# Tuning an antibody Fv against an antibiotic biosynthesis monooxygenase

The starting design was an antibody Fv set against a helical face and a neighbouring loop and strand of an antibiotic biosynthesis monooxygenase from Pseudomonadota. All structures and binding effects here were computed, not measured, and may be mistaken.

Target: MSITYVIGFQVRPQQFERFRSLLDGVLDAMRHEPMFVSATLHRAPEDPCRLMLHETWADHQDVLDVQLKRPYRTAWHEALEEVLEGPRKIEVWEPLRSDGRGAFDLVAKSPPTSEASFQHQTNASA

Starting design: VH: EVQLQQSGAELVKPGASVKISCKASGYTFTDYRTNWVKQSRGKSLEWIGYIRPKNGKTNYNQRFKGKATLTVDKSSSTAYIQLNSLTSEDSAVYYCARADVLLLNALDYWGQGTSVTVSS VL: DIVMTQTTSSLSASLGDRVTISCRASQDLFFFLNWYQQKPDGTVKLLLYYLSRRASGVPSRFSGSGSGTDYSLTISNLEPEDIATYYCQQSYWPPYTFGGGTKLEIK

Backbone model:
Amino acid sequence: MSITYVIGFQVRPQQFERFRSLLDGVLDAMRHEPMFVSATLHRAPEDPCRLMLHETWADHQDVLDVQLKRPYRTAWHEALEEVLEGPRKIEVWEPLRSDGRGAFDLVAKSPPTSEASFQHQTNASA
Amino acid sequence: EVQLQQSGAELVKPGASVKISCKASGYTFTDYRTNWVKQSRGKSLEWIGYIRPKNGKTNYNQRFKGKATLTVDKSSSTAYIQLNSLTSEDSAVYYCARADVLLLNALDYWGQGTSVTVSS
Amino acid sequence: DIVMTQTTSSLSASLGDRVTISCRASQDLFFFLNWYQQKPDGTVKLLLYYLSRRASGVPSRFSGSGSGTDYSLTISNLEPEDIATYYCQQSYWPPYTFGGGTKLEIK
Repeated sequence: MSITYVIGFQVRPQQFERFRSLLDGVLDAMRHEPMFVSATLHRAPEDPCRLMLHETWADHQDVLDVQLKRPYRTAWHEALEEVLEGPRKIEVWEPLRSDGRGAFDLVAKSPPTSEASFQHQTNASA
Repeated sequence: EVQLQQSGAELVKPGASVKISCKASGYTFTDYRTNWVKQSRGKSLEWIGYIRPKNGKTNYNQRFKGKATLTVDKSSSTAYIQLNSLTSEDSAVYYCARADVLLLNALDYWGQGTSVTVSS
Repeated sequence: DIVMTQTTSSLSASLGDRVTISCRASQDLFFFLNWYQQKPDGTVKLLLYYLSRRASGVPSRFSGSGSGTDYSLTISNLEPEDIATYYCQQSYWPPYTFGGGTKLEIK
């Protein structure tokens, strides 16, 4: 059945651009997977290096059997100890209801803006 | 087939150093971390650290900093651990093991182990 | 450091029995829990990764489970080659610590 992962990251400030490049590379690939449902990357308002990824997949077993083993995740997994202050904080949820209007009002700006050094990713399906 | 072949048993005196080799075959050595694990007689396994053969970067368990030094020789696909200032507490079997990052760093292949005995 | 605890240091069971080996972590590990089998001659192999996934060549009588901080390895229908010591290990965050091990003996 469908499953949602809520994944928290505390990013080392000197590694932020590398972290975002690697994560965006995974997101750019994984959004095309047959079992992919949705993903939204969030930033904590009080800490630009604290992020949260909300991602939903159609099948939890597919995540374990297929997704975690995708070669395009290699560089990402290899870098985690270097780019993060500590382990990812992972929560697992079963979705009960989902509503939306498609893209967010802050639909992904093209490459990160000079204002925030924050990469906006609200248009993952684009 | 993936193999990790370790050098033979060592009998050494207190205060000496020893260097154990771990030769990899059957895979691209630079694509995987090489980990080292200690097991004292009748005791649990203890993670020492890993080395990334691609660039020589290491990550040590704090308990082994200053005791163990991890190196690689990429041209021979061989990893090494050097143990310095040996005492009886260093008497153990030392394993090398490959970590697969896509298996979330599980140690999927192990060497046969190298016994180090420190005796007066 | 994440502490891994296997409170049972040894078990005896009969051929054909179902055995459960327990492992507790000092925090939630999610999928970052591995199990290893060490034979009496000292050879070590990966048994389970991702909490419950069998490594290549591992018989289906080996299964893993866990939630929160409590994990277990279950061996159904014990066979003579299952005489070994079983270690849990976390690969969530360094140092990648092991449990104390559970030695399985067959009566």

H: and L: mark the binder's heavy and light chains, numbered sequentially along each, and unprefixed residues belong to the target. The heavy chain faced the acidic helix carrying E78, E81 and E82. CDR-L2 lay against L64, D65 and L68, CDR-L1 reached the strand at I90, and CDR-L3 covered the loop around P87.

## Step 1: H:R33D+H:V101N

In CDR-H1, H:R33 formed salt bridges with E78 and E81 and hydrogen-bonded to the E78 backbone. In CDR-H3, H:V101 rested against H77 and E78, its backbone bonding to H77. Predicted binding was weaker than for the starting design. H:D33 held no contact, and H:N101 touched T74 instead. An aspartate facing glutamates was probably unfavourable, though either change could have contributed.

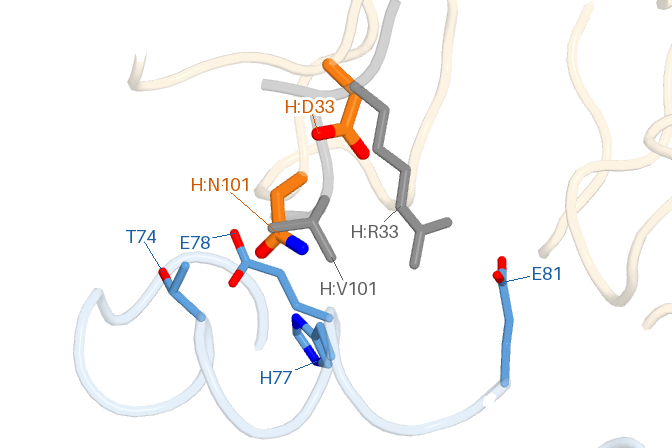
H:R33D and H:V101N near T74, H77, E78 and E81, with old side chains gray, new ones orange and target residues blue. Throughout, dashed lines are the polar contacts of just the one model drawn; the text goes by what most predictions agree on, which may be fewer bonds.

## Step 2: H:Y50I+L:Y49W

H:Y50 in CDR-H2 and the framework residue L:Y49 leaned on and hydrogen-bonded to E81 and K69, respectively. Replacing both made predicted binding much weaker, and the complex could not be placed reliably. Each change removed a hydroxyl, and tryptophan added bulk, but the cause remained unresolved.

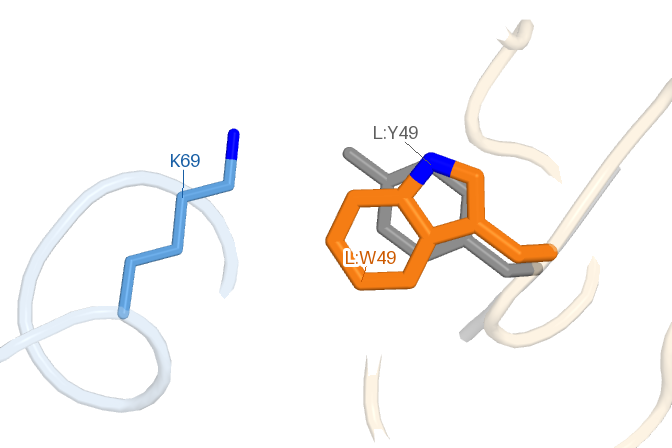
L:Y49W beside K69.

## Step 3: H:R33Y+L:Y96F

H:R33 paired with E78 and E81, while L:Y96 in CDR-L3 hydrogen-bonded to E81. The variant was predicted to bind far more weakly, with no trustworthy pose. Removing a positive charge and a hydroxyl together plausibly left E81 short of partners.

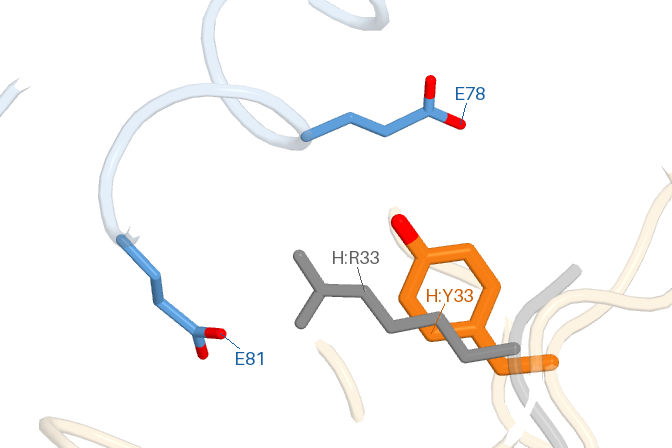
H:R33Y beside E78 and E81.

## Step 4: L:F30L+L:F31Y

In CDR-L1, L:F30 touched I90, and L:F31 touched Y5, H60 and L64. Predicted binding fell sharply. No dependable arrangement emerged, so contacts could not show whether the lost ring or the added hydroxyl mattered more.

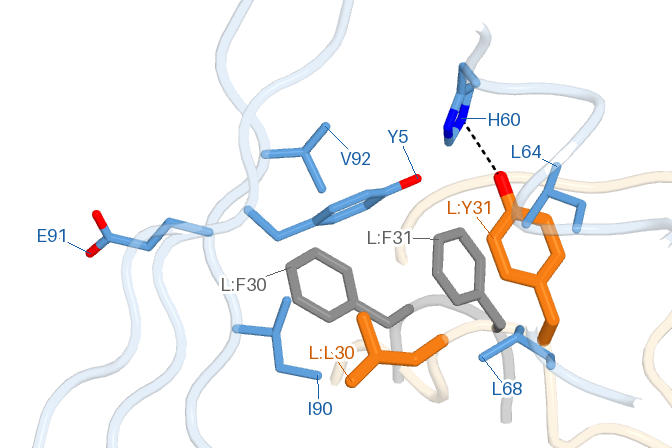
L:F30L and L:F31Y near Y5, H60, L64, L68 and I90 to V92.

## Step 5: H:R52I

H:R52 in CDR-H2 lay along E78 and formed salt bridges with E78 and E82. With isoleucine there, predicted binding was about the same. H:I52 only grazed E78, and H:R33 also lost its bridge to that residue. These ion pairs apparently added little, perhaps because water competed for them. The starting design remained the best design so far.

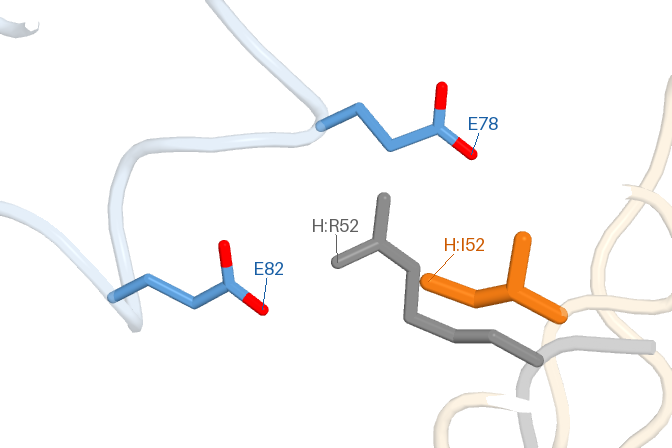
H:R52I beside E78 and E82.

## Step 6: H:L104M+L:F30Y

H:L104 in CDR-H3 just brushed H77, and L:F30 sat against I90. Predicted binding became stronger, and both changes were kept. H:M104 reached L68 and H77, while L:Y30 covered K89 as well as I90. L:F31 traded Y5, H60 and L64 for I90 and V92, and L:Y92 gained packing against R88. Flexible methionine and a closer fit along the strand may both have helped.

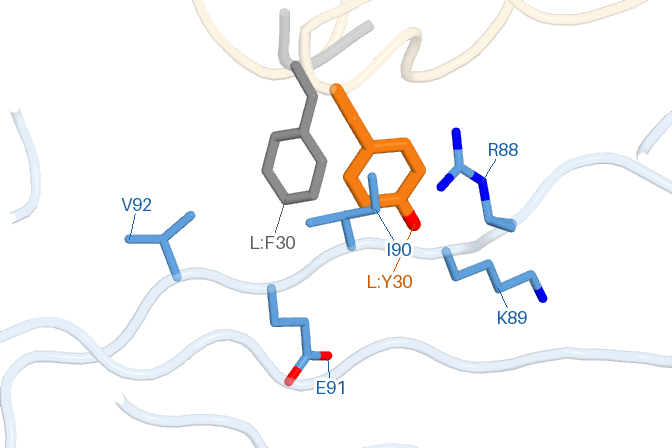
L:F30Y along the target stretch from R88 to V92.

## Step 7: L:Y92S

L:Y92 in CDR-L3 lay against P87 and R88 and hydrogen-bonded to the R88 backbone. Serine gave stronger predicted binding and was carried forward. L:S92 merely skimmed P87, so the contacts did not explain the gain. Possibly the large ring had crowded this loop.

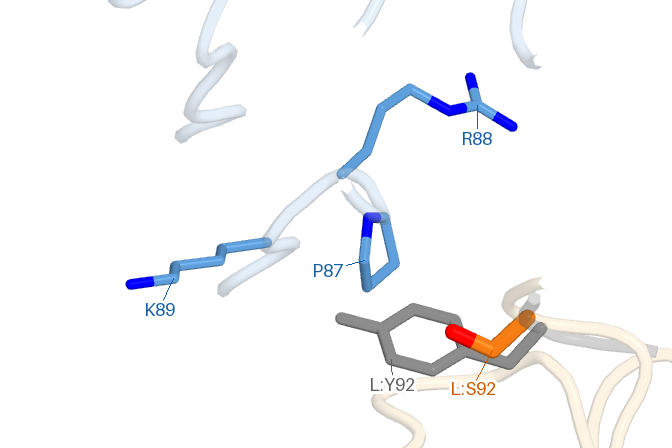
L:Y92S beside P87, R88 and K89.

## Step 8: L:L51T+L:R53Q

In CDR-L2, L:L51 had no lasting target contact. L:R53 touched L64 and paired with D65, but also sat near the positive K69. Predicted binding was stronger again, making this the best design so far.

L:T51 stayed clear of the target. L:Q53 kept the L64 contact and hydrogen-bonded to D65, and L:Y49 regained a bond to K69. A neutral amide could plausibly satisfy D65 without repelling K69, although an indirect effect of threonine was not excluded.

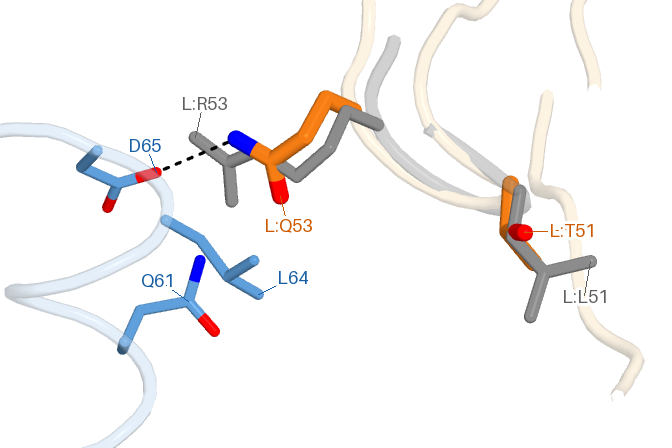
L:L51T and L:R53Q near Q61, L64 and D65.

## Step 9: H:V101Y+L:Y96L

H:V101 nestled against H77 and E78 with a backbone bond to H77, and L:Y96 bonded to E81. The pair weakened predicted binding. H:Y101 touched T74 and E78 but lost H77, and L:L96 left E81. H:R33 lost its bond to the E78 backbone, H:L102 lost R73, and H:M104 lost H77. The bulky ring may have displaced CDR-H3, compounding the missing hydroxyl at L:96.

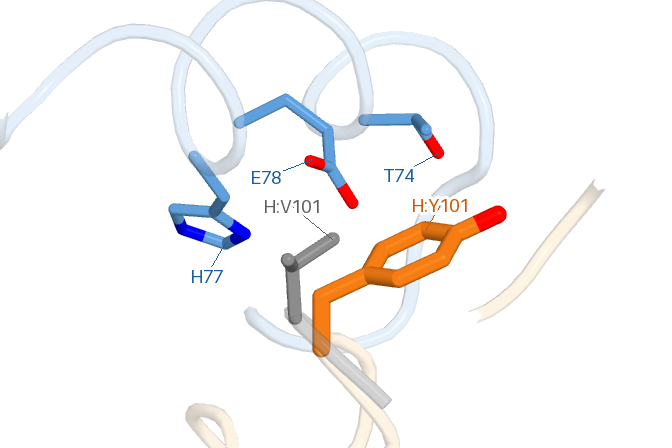
H:V101Y beside T74, H77 and E78.

## Step 10: L:F32Y+L:W93Y

L:F32 touched I90, while L:W93 spread across E81 and the loop from L84 to P87. Predicted binding was much weaker, and the pose was uncertain. Tyrosine may have been too small to replace tryptophan's broad face, or the new hydroxyl near I90 may have fitted poorly.

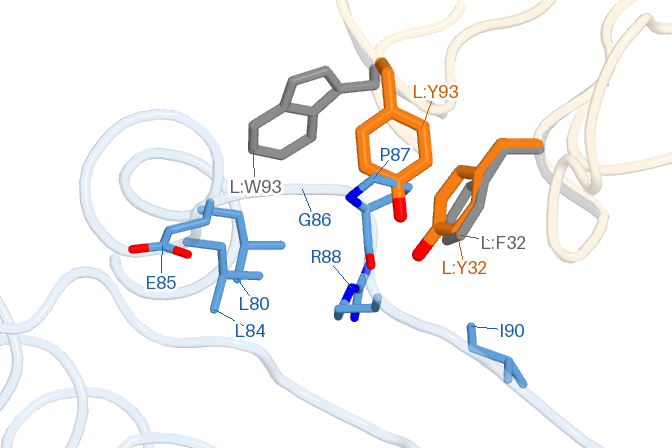
L:F32Y and L:W93Y laid onto the earlier design's pose, near L80, L84 to R88 and I90.

## Step 11: H:K54S

H:K54 in CDR-H2 made no persistent contact with the target. Predicted binding was essentially unchanged, and the change was not kept. H:S54 made none either, as expected outside the interface.

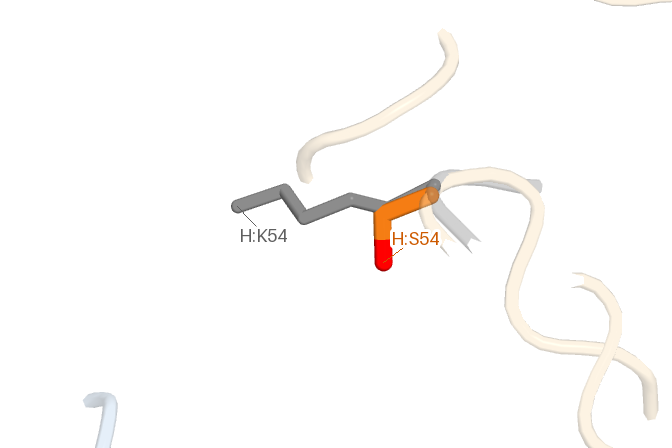
H:K54S, with no target residue close enough to be drawn.

## Step 12: L:Q53R+L:S92Y

These changes restored the starting residues where L:Q53 met L64 and D65 and L:S92 skimmed P87. Predicted binding dropped steeply. L:R53 paired with D65 again, and L:Y92 recovered its P87 and R88 contacts. L:W93 gained L80 but lost E85, L:F31 lost V92, and H:R52 and H:K57 came near the like-charged R18. That suggested an unfavourable shift of the whole Fv, and agreed with steps 7 and 8.

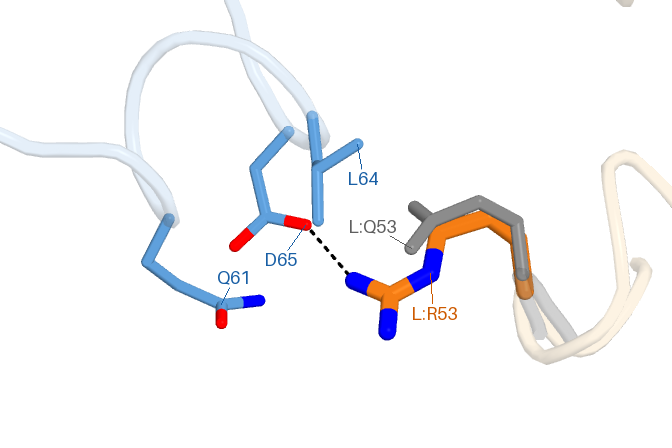
L:Q53R beside Q61, L64 and D65.

## Step 13: L:F31P+L:Q53K

L:F31 covered I90 and V92, and L:Q53 touched L64 and bonded to D65. Weaker binding was predicted for this variant. L:P31 lost the strand, while L:K53 formed a salt bridge with D65. Missing hydrophobic cover, proline's backbone constraint or the returning positive charge could each have been responsible.

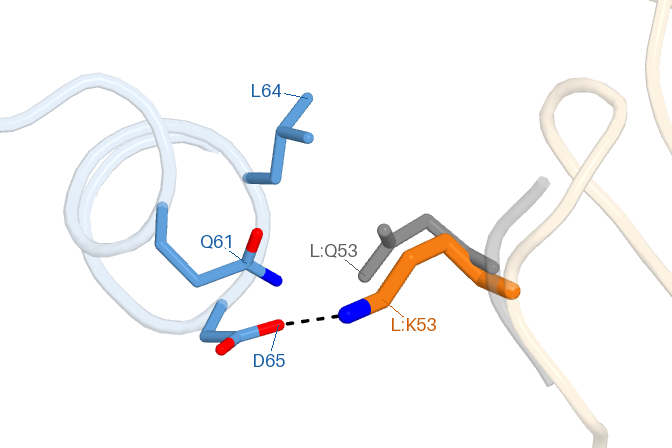
L:Q53K beside Q61, L64 and D65.

## Step 14: L:Y50N

L:Y50 in CDR-L2 rested on L64 and L68. Asparagine left predicted binding roughly level and was not adopted. L:N50 hardly reached either leucine, suggesting that the ring's packing had contributed little overall.

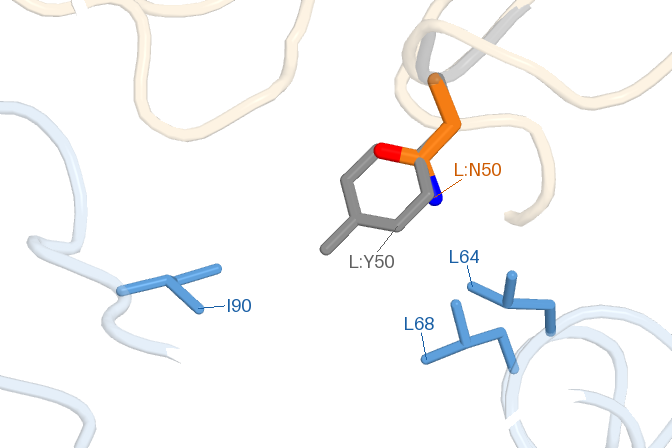
L:Y50N near L64, L68 and I90.

## Step 15: L:W93E+L:Y96F

L:W93 covered E81 and L84 to P87, and L:Y96 hydrogen-bonded to E81. Predicted binding was far weaker, without a credible pose. Glutamate removed a large aromatic surface and probably brought negative charge near E81 and E85, while phenylalanine could not supply the hydrogen bond.

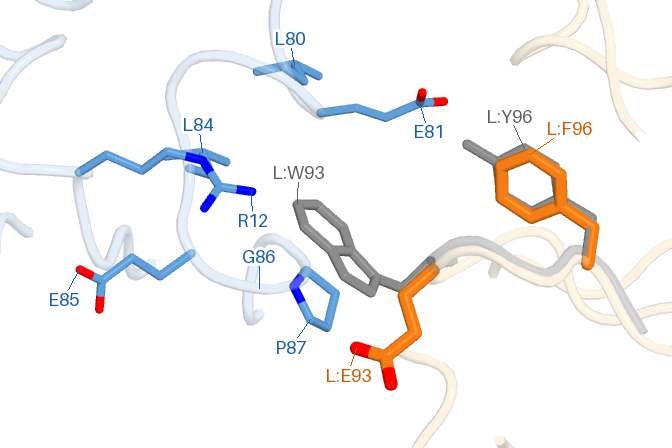
L:W93E and L:Y96F laid onto the earlier design's pose, near R12, L80, E81 and L84 to P87.

## Step 16: H:N105Y+L:Y30S

H:N105 in CDR-H3 made only glancing contact with E81, while L:Y30 lay along R88, K89 and I90. Predicted binding hardly moved, so neither change was kept. H:Y105 pressed against H77 and bonded to its backbone, and H:V101 gained T74. L:S30 touched only I90, bonding to its backbone. Gains and losses may have cancelled.

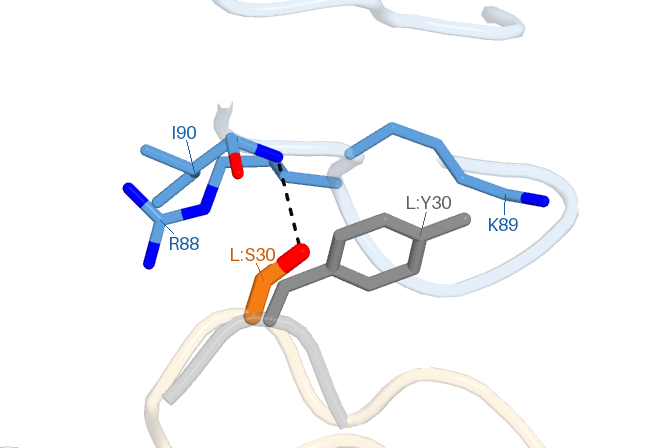
L:Y30S beside R88, K89 and I90.

## Step 17: H:Y50V+H:K57R

In CDR-H2, H:Y50 leaned on and bonded to E81, and H:K57 paired with E82. Predicted binding was comparable, and the best design so far stood. H:V50 lost contact, H:R57 kept the E82 bridge, and H:N59 lost its bond to E81. H:R52 let go of E82 and the E78 backbone to pair with E81, perhaps compensating for the tyrosine.

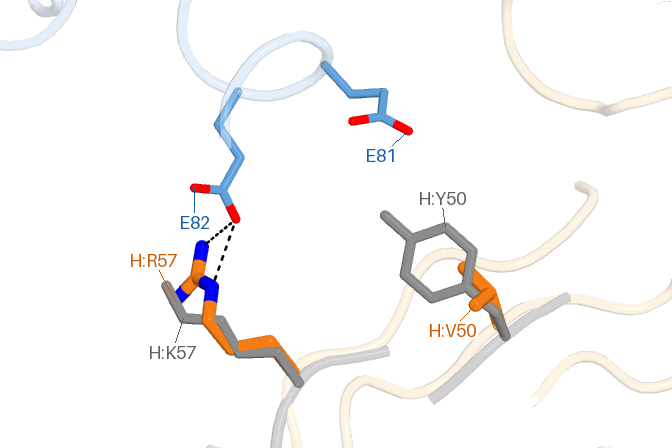
H:Y50V and H:K57R beside E81 and E82.

## The resulting design

The overall best came from step 8 and carried H:L104M, L:F30Y, L:L51T, L:R53Q and L:Y92S. Its predicted binding was much stronger than the starting design's, with a confidently modelled interface.

Final design: VH: EVQLQQSGAELVKPGASVKISCKASGYTFTDYRTNWVKQSRGKSLEWIGYIRPKNGKTNYNQRFKGKATLTVDKSSSTAYIQLNSLTSEDSAVYYCARADVLLMNALDYWGQGTSVTVSS VL: DIVMTQTTSSLSASLGDRVTISCRASQDLYFFLNWYQQKPDGTVKLLLYYTSQRASGVPSRFSGSGSGTDYSLTISNLEPEDIATYYCQQSSWPPYTFGGGTKLEIK

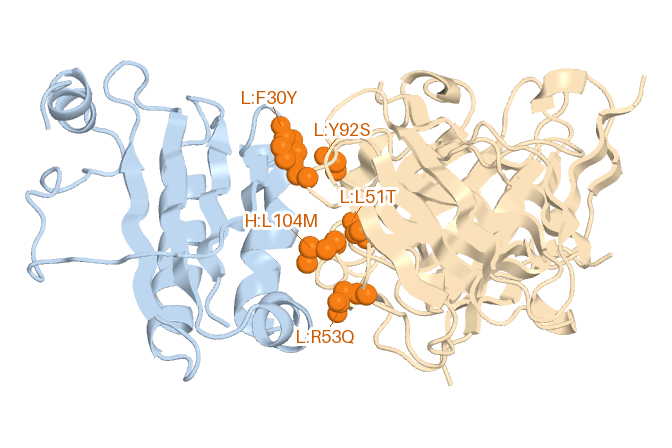
The whole final complex, with the target pale blue, the binder pale orange and side chains that differ from the start as orange spheres.

## What the predictions favor against this target

The predictions favored positive charge and hydrogen-bond donors around E81, especially H:R33 and L:Y96, and the broad ring of L:W93 over L84 to P87. They also favored compact H:V101 against H77 and phenylalanines at L:31 and L:32 over the strand at I90. Every variant replacing one of these fared worse, though always with a second change, so their individual weights stayed uncertain.

The one gain traced to a single change was small serine at L:92. Gains from paired changes supported methionine at H:104, tyrosine at L:30, and neutral glutamine at L:53 alongside threonine at L:51. H:52, H:54 and L:50 each tolerated a substitution.

The modelled results argued against acidic residues facing the glutamates, stripping several partners from E81 at once, tyrosine at L:92, and positive charge at L:53, where K69 lay close to D65.